# Fitting a minibinder to a helical face of a Methylobacterium PAS protein

The binder covered a helical surface near the C-terminus of a PAS domain-containing protein from an unclassified Methylobacterium. Methionines, isoleucines, leucines and a phenylalanine made much of that surface hydrophobic, with charged and polar side chains alongside. The 68-residue minibinder laid two helices against it.

Target sequence: MRIDINLRYRYCERRDLRRGTHRGSTMAASLRRPSRALPDLRSALKASGVVGTWRYDVPKALIAVSAPVARRLGLAPEAATRGLPLAAFVAALHRAGRARIQAAFEAAAERGGPFDLTLRARDGATRVSLRGRVARDPLGQPRQGDGIALAFGPDEDPEPQAIVNRMAEHAIALRILCADLRQPGLCAAVDDLMMEIGFELARQLEAGREGVPH

Starting binder: MSKAEKKAPLEEFIAMFEKAIKDQKEELKRRRAKGDDDDNDDEIESLERQIRNLEAFLEFLKEMKAAR

Co-folded model of the target and the binder:
Amino acid sequence: MRIDINLRYRYCERRDLRRGTHRGSTMAASLRRPSRALPDLRSALKASGVVGTWRYDVPKALIAVSAPVARRLGLAPEAATRGLPLAAFVAALHRAGRARIQAAFEAAAERGGPFDLTLRARDGATRVSLRGRVARDPLGQPRQGDGIALAFGPDEDPEPQAIVNRMAEHAIALRILCADLRQPGLCAAVDDLMMEIGFELARQLEAGREGVPH
Amino acid sequence: MSKAEKKAPLEEFIAMFEKAIKDQKEELKRRRAKGDDDDNDDEIESLERQIRNLEAFLEFLKEMKAAR
């Protein structure tokens, strides 16, 4: 979880990262929000999309993620930071991607090298990308993966509610354009579309309430 | 909803949207009280956007009612 500040700090400078506050990660447990826009390392890393770290112990087939990553994925932070068997880690993820995730870790265990893998939490909407490298021992055998975890904003998810919300935004804008064009047939058609989208918005709101009857 | 039977009366539709807006504004208030968290900030923005959409549709429904 907490990285060695001296090694991490020098690694960031070697990669030409602009130097922020030197003590951001050493103060992880006691960080306070500055009253002004004074950046600390934790805030700068969050602005860059980094939310945590991961480790893969290849011989033991254990995946560990830092507590912030565990929380985003819906994992118990204590167990996830100590390490989970690969099967248990994959079983906690969104079901549609489990085989792909399993295969990616297995491929990394066979070949090593660069690692870049996007995970979906069980809720289907939360995404975390693991980036880094699986290092090899002097005999060329993959041994340990390490890297960062990146969080993305909401994906363009095909979930019905998100689709309907986007449709609603477009219909509102379309209605304004149709009024500007002053074509009565188009205005009437768009009003009909607005009513249908309104019905679908209501249906999605009711479905989100777990079977409230209409 | 059956078109032949007329969908839910427009008044009921308006009331449904009014309740949904109220419920989501209460949720927004609860999330704002949680303090600073990047995940929470993203959810706040999503709620604000959804509330604006629902309010726009509520106004549209009221226009349709007034035009009857």

All structures and effects here came from comparing computed models, and none was measured. Edits always refer to the binder, and residues numbered above 68 belong to the target. Each round started from the incumbent, the best design up to that point.

## Round 1: p.Gln50Asn

Adding p.Gln50Asn to the binder made little difference to predicted binding. On helix 2, Gln50 had only grazed target Gln161, Asn165 and Leu205. The shorter amide, in a shifted pose, brushed Asn165 alone. There was probably little to lose, and the starting design remained the incumbent.

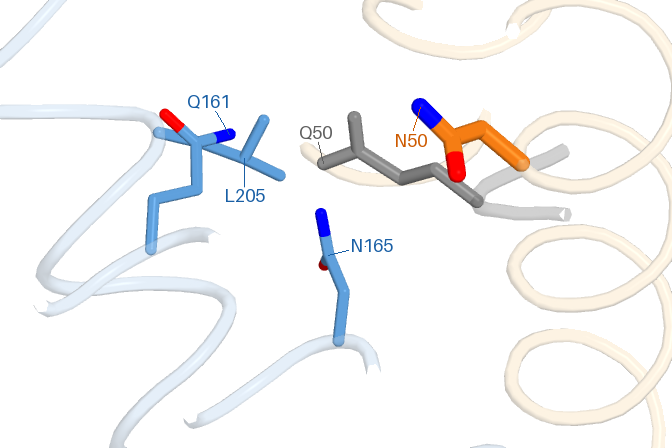
The p.Gln50Asn site with target Gln161, Asn165 and Leu205, showing the old side chain in gray, the new in orange and the target residues in blue. Here and below, any dashes link polar atoms that lie close in one sampled model; only those that persist from model to model count as bonds in the text.

## Round 2: p.Phe13Leu + p.Phe57Tyr

When it came to p.Phe13Leu + p.Phe57Tyr, modelled binding improved, and both edits were carried forward. On helix 1, Leu13 kept the contact with target Phe199 but gave up Ala202, while binder Phe17 picked up Ala202 and Leu205.

On helix 2, Tyr57 preserved the ring's packing against target Ala168, Ile172, Met194, Ile197, Gly198 and Leu201, and added a hydrogen bond to the Met194 backbone. A hydroxyl can suit a hydrophobic site if it finds such a partner, although neither edit could be credited separately.

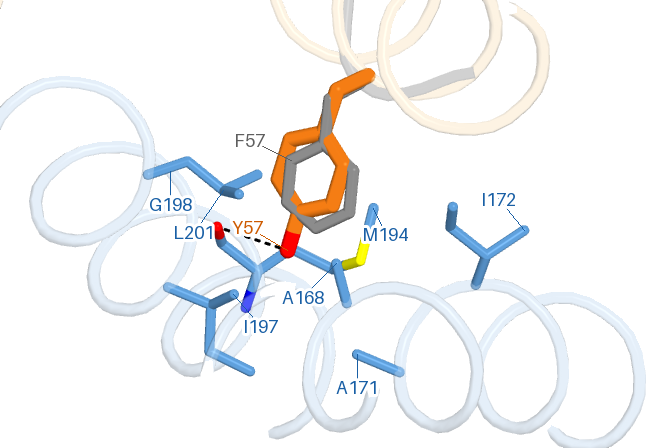
The p.Phe57Tyr site with target Ala168, Ile172, Met194, Ile197, Gly198 and Leu201, the old binder overlaid on the new pose.

## Round 3: p.Leu13Phe + p.Phe60Met

The predicted interaction of the p.Leu13Phe + p.Phe60Met variant lost a great deal of strength against the incumbent, and the pair was dropped. Leu13 had rested on target Phe199, and Phe60, on helix 2, against Arg175, Asp191, Met194 and Met195. The variant could not be placed reliably, so its contacts offered no explanation. The starting design had accommodated Phe13, which cast some suspicion on the flexible methionine or on the combination.

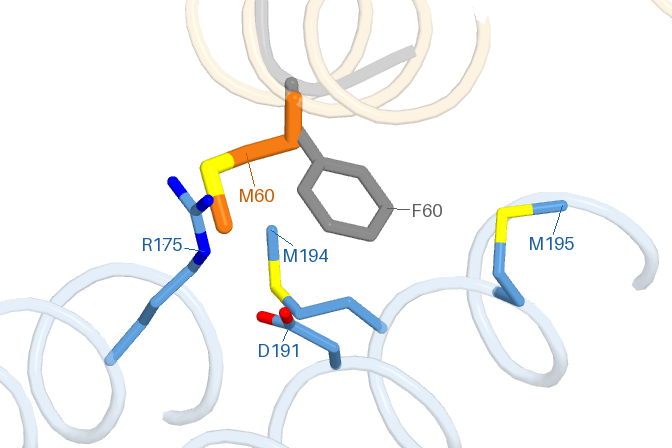
The p.Phe60Met site with target Arg175, Asp191, Met194 and Met195, the variant overlaid on the earlier pose.

## Round 4: p.Arg49Asp

After p.Arg49Asp, the binder showed roughly the incumbent's predicted affinity, and the edit was not kept. Arg49 on helix 2 had formed a salt bridge with target Glu169, whereas aspartate found no lasting partner. As the pose moved, helix 1 gained contacts with target Asp192, Met195 and Phe199 and shed others with Ala202, Leu205 and Glu206. These changes may have cancelled out.

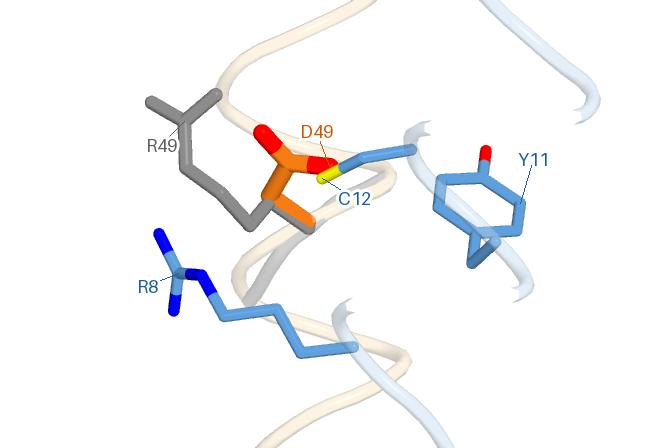
The p.Arg49Asp site with target Arg8, Tyr11 and Cys12, the old binder overlaid on the new pose.

## Round 5: p.Phe60Gln

Introducing p.Phe60Gln was predicted to tighten binding, and this variant became the incumbent. Glutamine gave up the ring's contacts with target Asp191 and Met195, kept Arg175 and Met194, reached Ile172, and hydrogen-bonded to Arg175. It plausibly suited this border between hydrophobic and charged surface, offering methylenes to one and an amide to the other.

The binder also resettled. Lys6 paired with target Asp192, and Leu10 and Leu13 met Met195, while Met16 left Glu206 and Phe17 left Ala202 and Leu205.

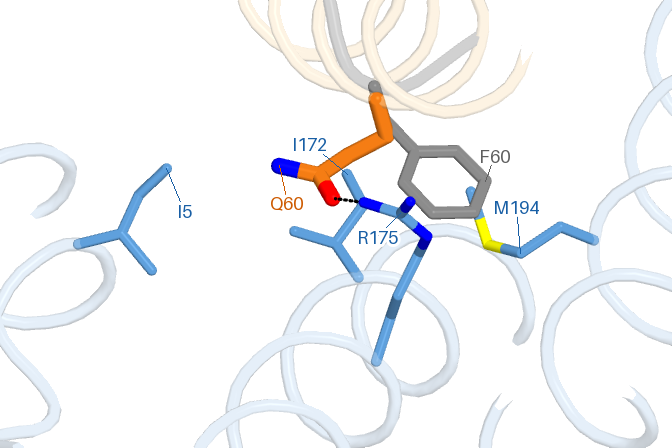
The p.Phe60Gln site with target Ile172, Arg175 and Met194, the old binder overlaid on the new pose.

## Round 6: p.Leu13Trp + p.Leu54Ile

With p.Leu13Trp + p.Leu54Ile, computed binding got far worse, and both leucines stayed. Leu13 had lain against target Met195, Gly198 and Phe199, and Leu54, on helix 2, against Leu201 and Leu205. No trustworthy pose emerged for the variant. The indole may have been too bulky, or the β-branched isoleucine may have fitted poorly, but the two effects could not be separated.

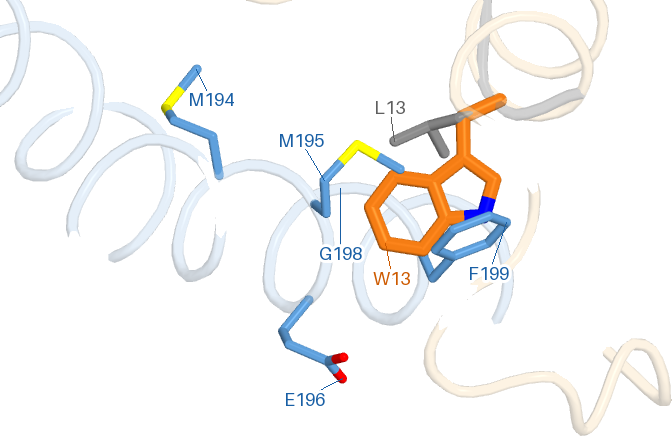
The p.Leu13Trp site with target Met195, Gly198 and Phe199, the variant overlaid on the earlier pose.

## Round 7: p.Met64Arg

The modelled interaction of the p.Met64Arg variant lost strength against the incumbent, so methionine was retained. Late in helix 2, Met64 had covered target Asp191, Met194 and Met195. Arginine hydrogen-bonded to the Asp191 backbone and paired with Asp192, but abandoned both methionines.

In the altered pose, binder Lys6 lost its salt bridge to Asp192, and Gln60 and Glu63 lost their polar links to Arg175. The new ion pair apparently cost more than it returned.

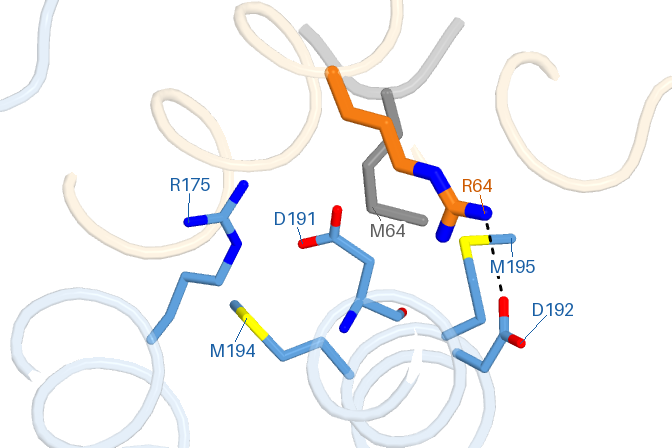
The p.Met64Arg site with target Arg175, Asp191, Asp192, Met194 and Met195.

## Round 8: p.Glu12Arg

After p.Glu12Arg, expected affinity was about level with the incumbent's. Glu12 on helix 1 had skimmed target Phe199, and arginine lay more fully against the ring as the pose adjusted. Arginine often sits well on aromatics, but it brought no evident benefit here and was not adopted.

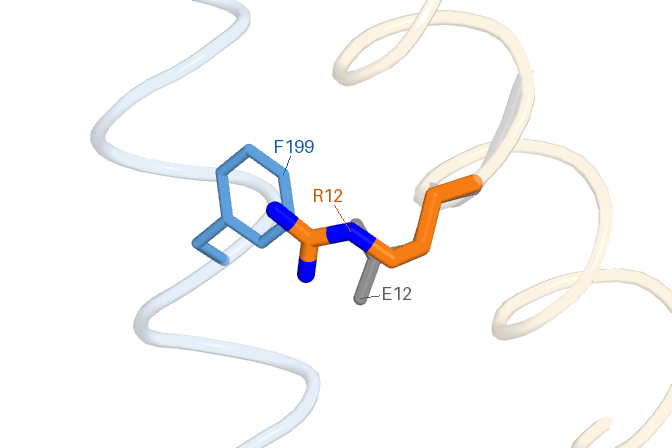
The p.Glu12Arg site with target Phe199.

## Round 9: p.Met16Val

Adding p.Met16Val left predicted binding much the same, and the incumbent stood. Met16 on helix 1 had leaned on target Phe199 and Ala202, while the shorter valine scarcely reached Ala202 in a shifted pose. That packing seemed dispensable.

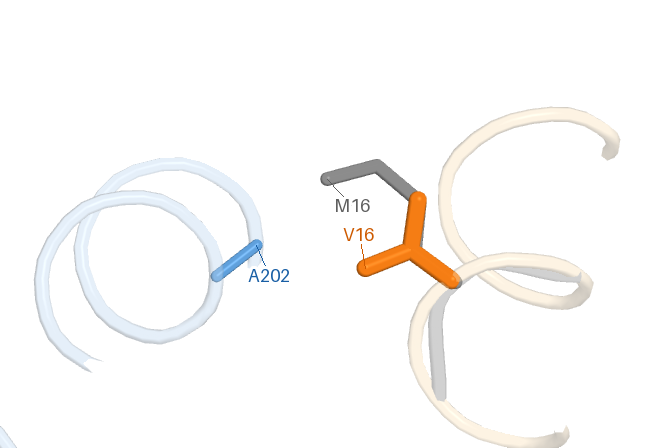
The p.Met16Val site with target Ala202, the old binder overlaid on the new pose.

## Round 10: p.Asn53Leu

As for p.Asn53Leu, modelled binding got better, and the edit was carried forward. Asn53 on helix 2 had hydrogen-bonded to target Glu169. Leucine instead nestled against Asn165, Ala168 and Glu169, and the repositioned binder gained a hydrogen bond from Gln50 to target Gln161.

An exposed hydrogen bond competes with water, so covering alanine and the aliphatic parts of its polar neighbours may have been worth more. Leucine's greater helix propensity could also have helped.

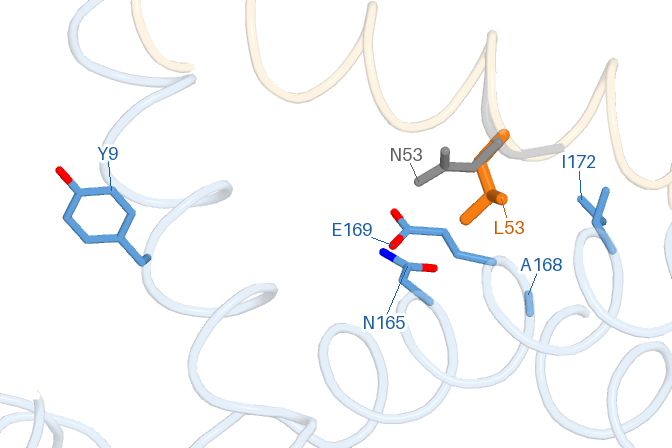
The p.Asn53Leu site with target Asn165, Ala168, Glu169 and Ile172.

## Round 11: p.Gln60Phe

The interaction of the p.Gln60Phe variant was computed to be weaker than the incumbent's, so Gln60 stayed. The ring recovered target Asp191 and Met195 but lost Ile172 and the hydrogen bond to Arg175. The accompanying movement added packing through binder Tyr57 and Leu61, removed some through Leu13 and Met16, and broke the bond from Gln50 to target Gln161. This agreed with round 5, now with Leu53 present.

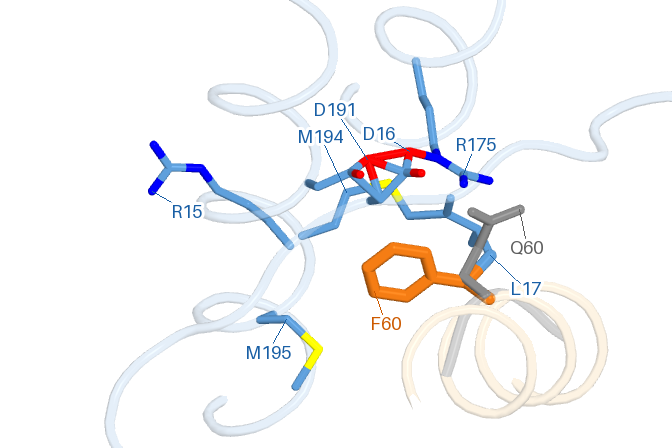
The p.Gln60Phe site with target Arg175, Asp191, Met194 and Met195, the old binder overlaid on the new pose.

## Round 12: p.Glu12Ile + p.Met16Ile

After p.Glu12Ile + p.Met16Ile, predicted affinity was near parity with the incumbent, and neither edit was kept. Position 12 still only grazed target Phe199, and Ile16 made glancing contact with Phe199 and Ala202 where methionine had packed. The pose also moved binder Lys19 away from the like-charged target Arg209, perhaps offsetting any loss.

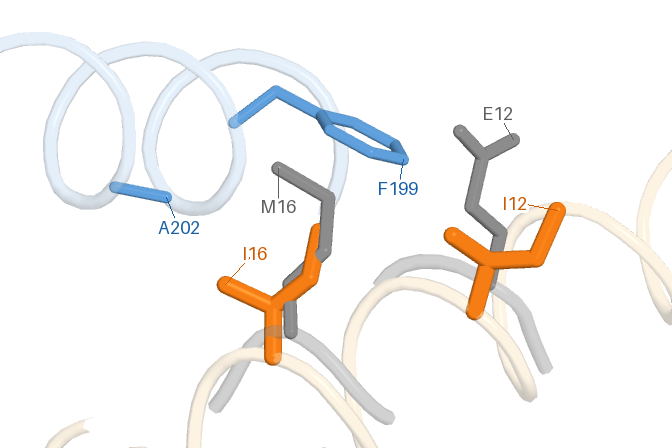
The p.Glu12Ile + p.Met16Ile sites with target Phe199 and Ala202.

## Round 13: p.Asp23Gln

Putting p.Asp23Gln into the binder made no appreciable difference to computed binding. On helix 1, glutamine settled against target Arg209, which aspartate had hardly reached, and the shifted Lys19 again moved clear of that arginine. This edge of the site appeared to matter little, and the incumbent was unchanged.

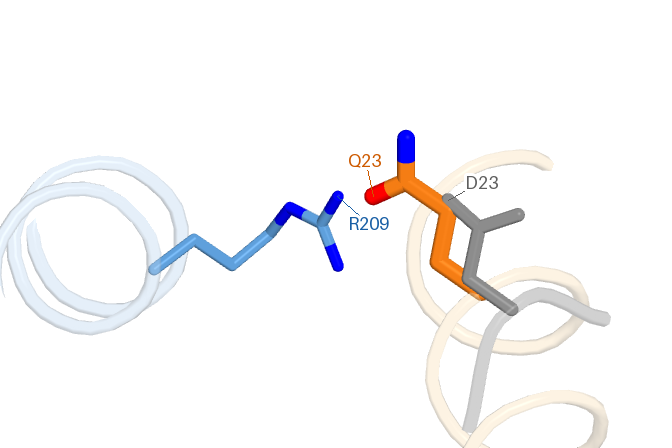
The p.Asp23Gln site with target Arg209.

## Round 14: p.Asp41Gly + p.Arg68Ala

With p.Asp41Gly + p.Arg68Ala, modelled binding stayed about where it was, and the pair was set aside. Neither position 41, early in helix 2, nor the terminal residue 68 held a persistent target contact before or after. The pose changed and binder Gln50 lost its bond to target Gln161, suggesting that this bond was not essential.

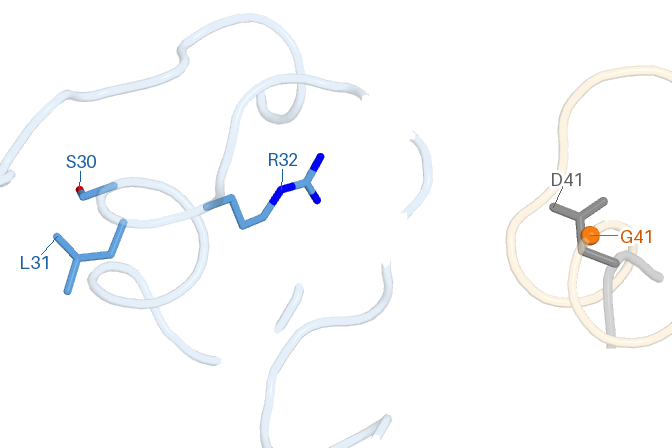
The p.Asp41Gly site with target Ser30, Leu31 and Arg32.

## Round 15: p.Arg49Asp

The p.Arg49Asp variant roughly kept the incumbent's predicted interaction strength and did not replace it. By now Arg49 had no stable target partner. Aspartate, in a shifted pose, touched and hydrogen-bonded to target His94, outside the main helical site. As in round 4, the charge here seemed unimportant.

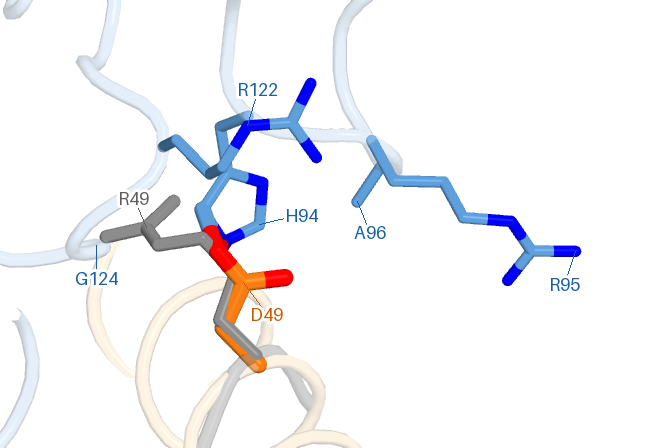
The p.Arg49Asp site with target His94, Arg95 and Arg122, the old binder overlaid on the new pose.

## Round 16: p.Arg68Gly

After p.Arg68Gly, the binder showed much the same expected affinity, and Arg68 was retained. Although the pose moved, neither residue engaged the target steadily, consistent with a tail lying outside the interface.

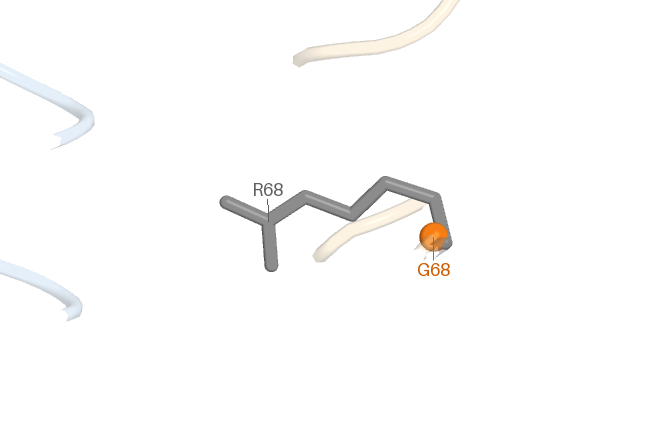
The p.Arg68Gly site, the old binder overlaid on the new pose, with no target residue near enough to draw.

## Round 17: p.Leu13Val + p.Arg49Pro

Adding p.Leu13Val + p.Arg49Pro was predicted to weaken binding, and the incumbent held. Val13 kept leucine's partners, target Met195, Gly198 and Phe199, and position 49 still had none. The pose shifted and Gln50 lost its bond to target Gln161, but round 14 had tolerated that, so the contacts explained little. Proline may have distorted helix 2, or valine may have filled its site less well.

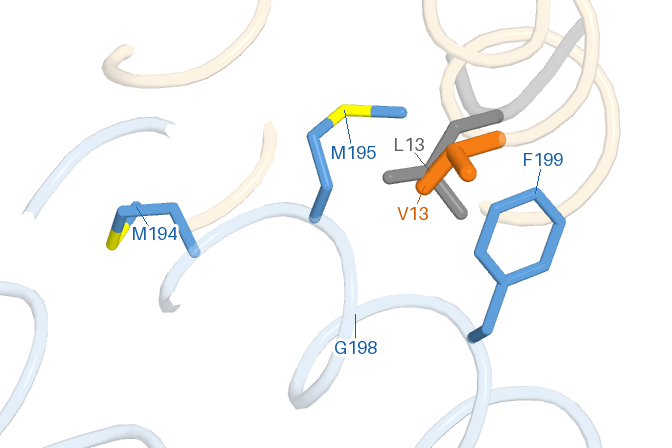
The p.Leu13Val site with target Met194, Met195, Gly198 and Phe199.

## The overall best: p.Phe13Leu + p.Asn53Leu + p.Phe57Tyr + p.Phe60Gln

The round 10 design finished best, with far better predicted binding than the start and a confidently modelled interface.

Final binder: MSKAEKKAPLEELIAMFEKAIKDQKEELKRRRAKGDDDDNDDEIESLERQIRLLEAYLEQLKEMKAAR

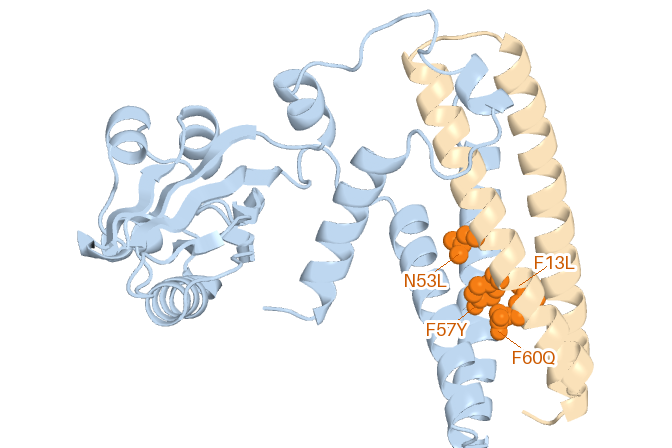
The whole final complex, with the target pale blue, the binder pale orange and side chains that differ from the start as orange spheres.

## What this target wanted

The predictions favored a hydrophobic centre with well-placed polar groups. On binder helix 2, that meant leucine at 53 over target Ala168, and tyrosine at 57, its ring against Ile172 and Ile197 and its hydroxyl bonding to the backbone of Met194 and Gly198. Glutamine was preferred to phenylalanine at 60, beside target Arg175, and methionine to arginine at 64, over Met194 and Met195. Single edits supported the choices at 53, 60 and 64, whereas Tyr57 arrived together with Leu13, which covered target Met195, Gly198 and Phe199 from helix 1.

Around these, binder Phe17 and Leu54 covered target Leu201, while Lys6 and Glu63 formed salts bridges with target Asp192 and Arg175, respectively. The substitutions tried at 12, 16, 23, 41, 50 and 68, and aspartate at 49, changed little.

Besides Phe60 and Arg64, the predictions argued against three binder combinations: Phe13 with Met60, Trp13 with Ile54, and Val13 with Pro49. All three replaced Leu13, so keeping it was the cautious reading, though none tested that position alone.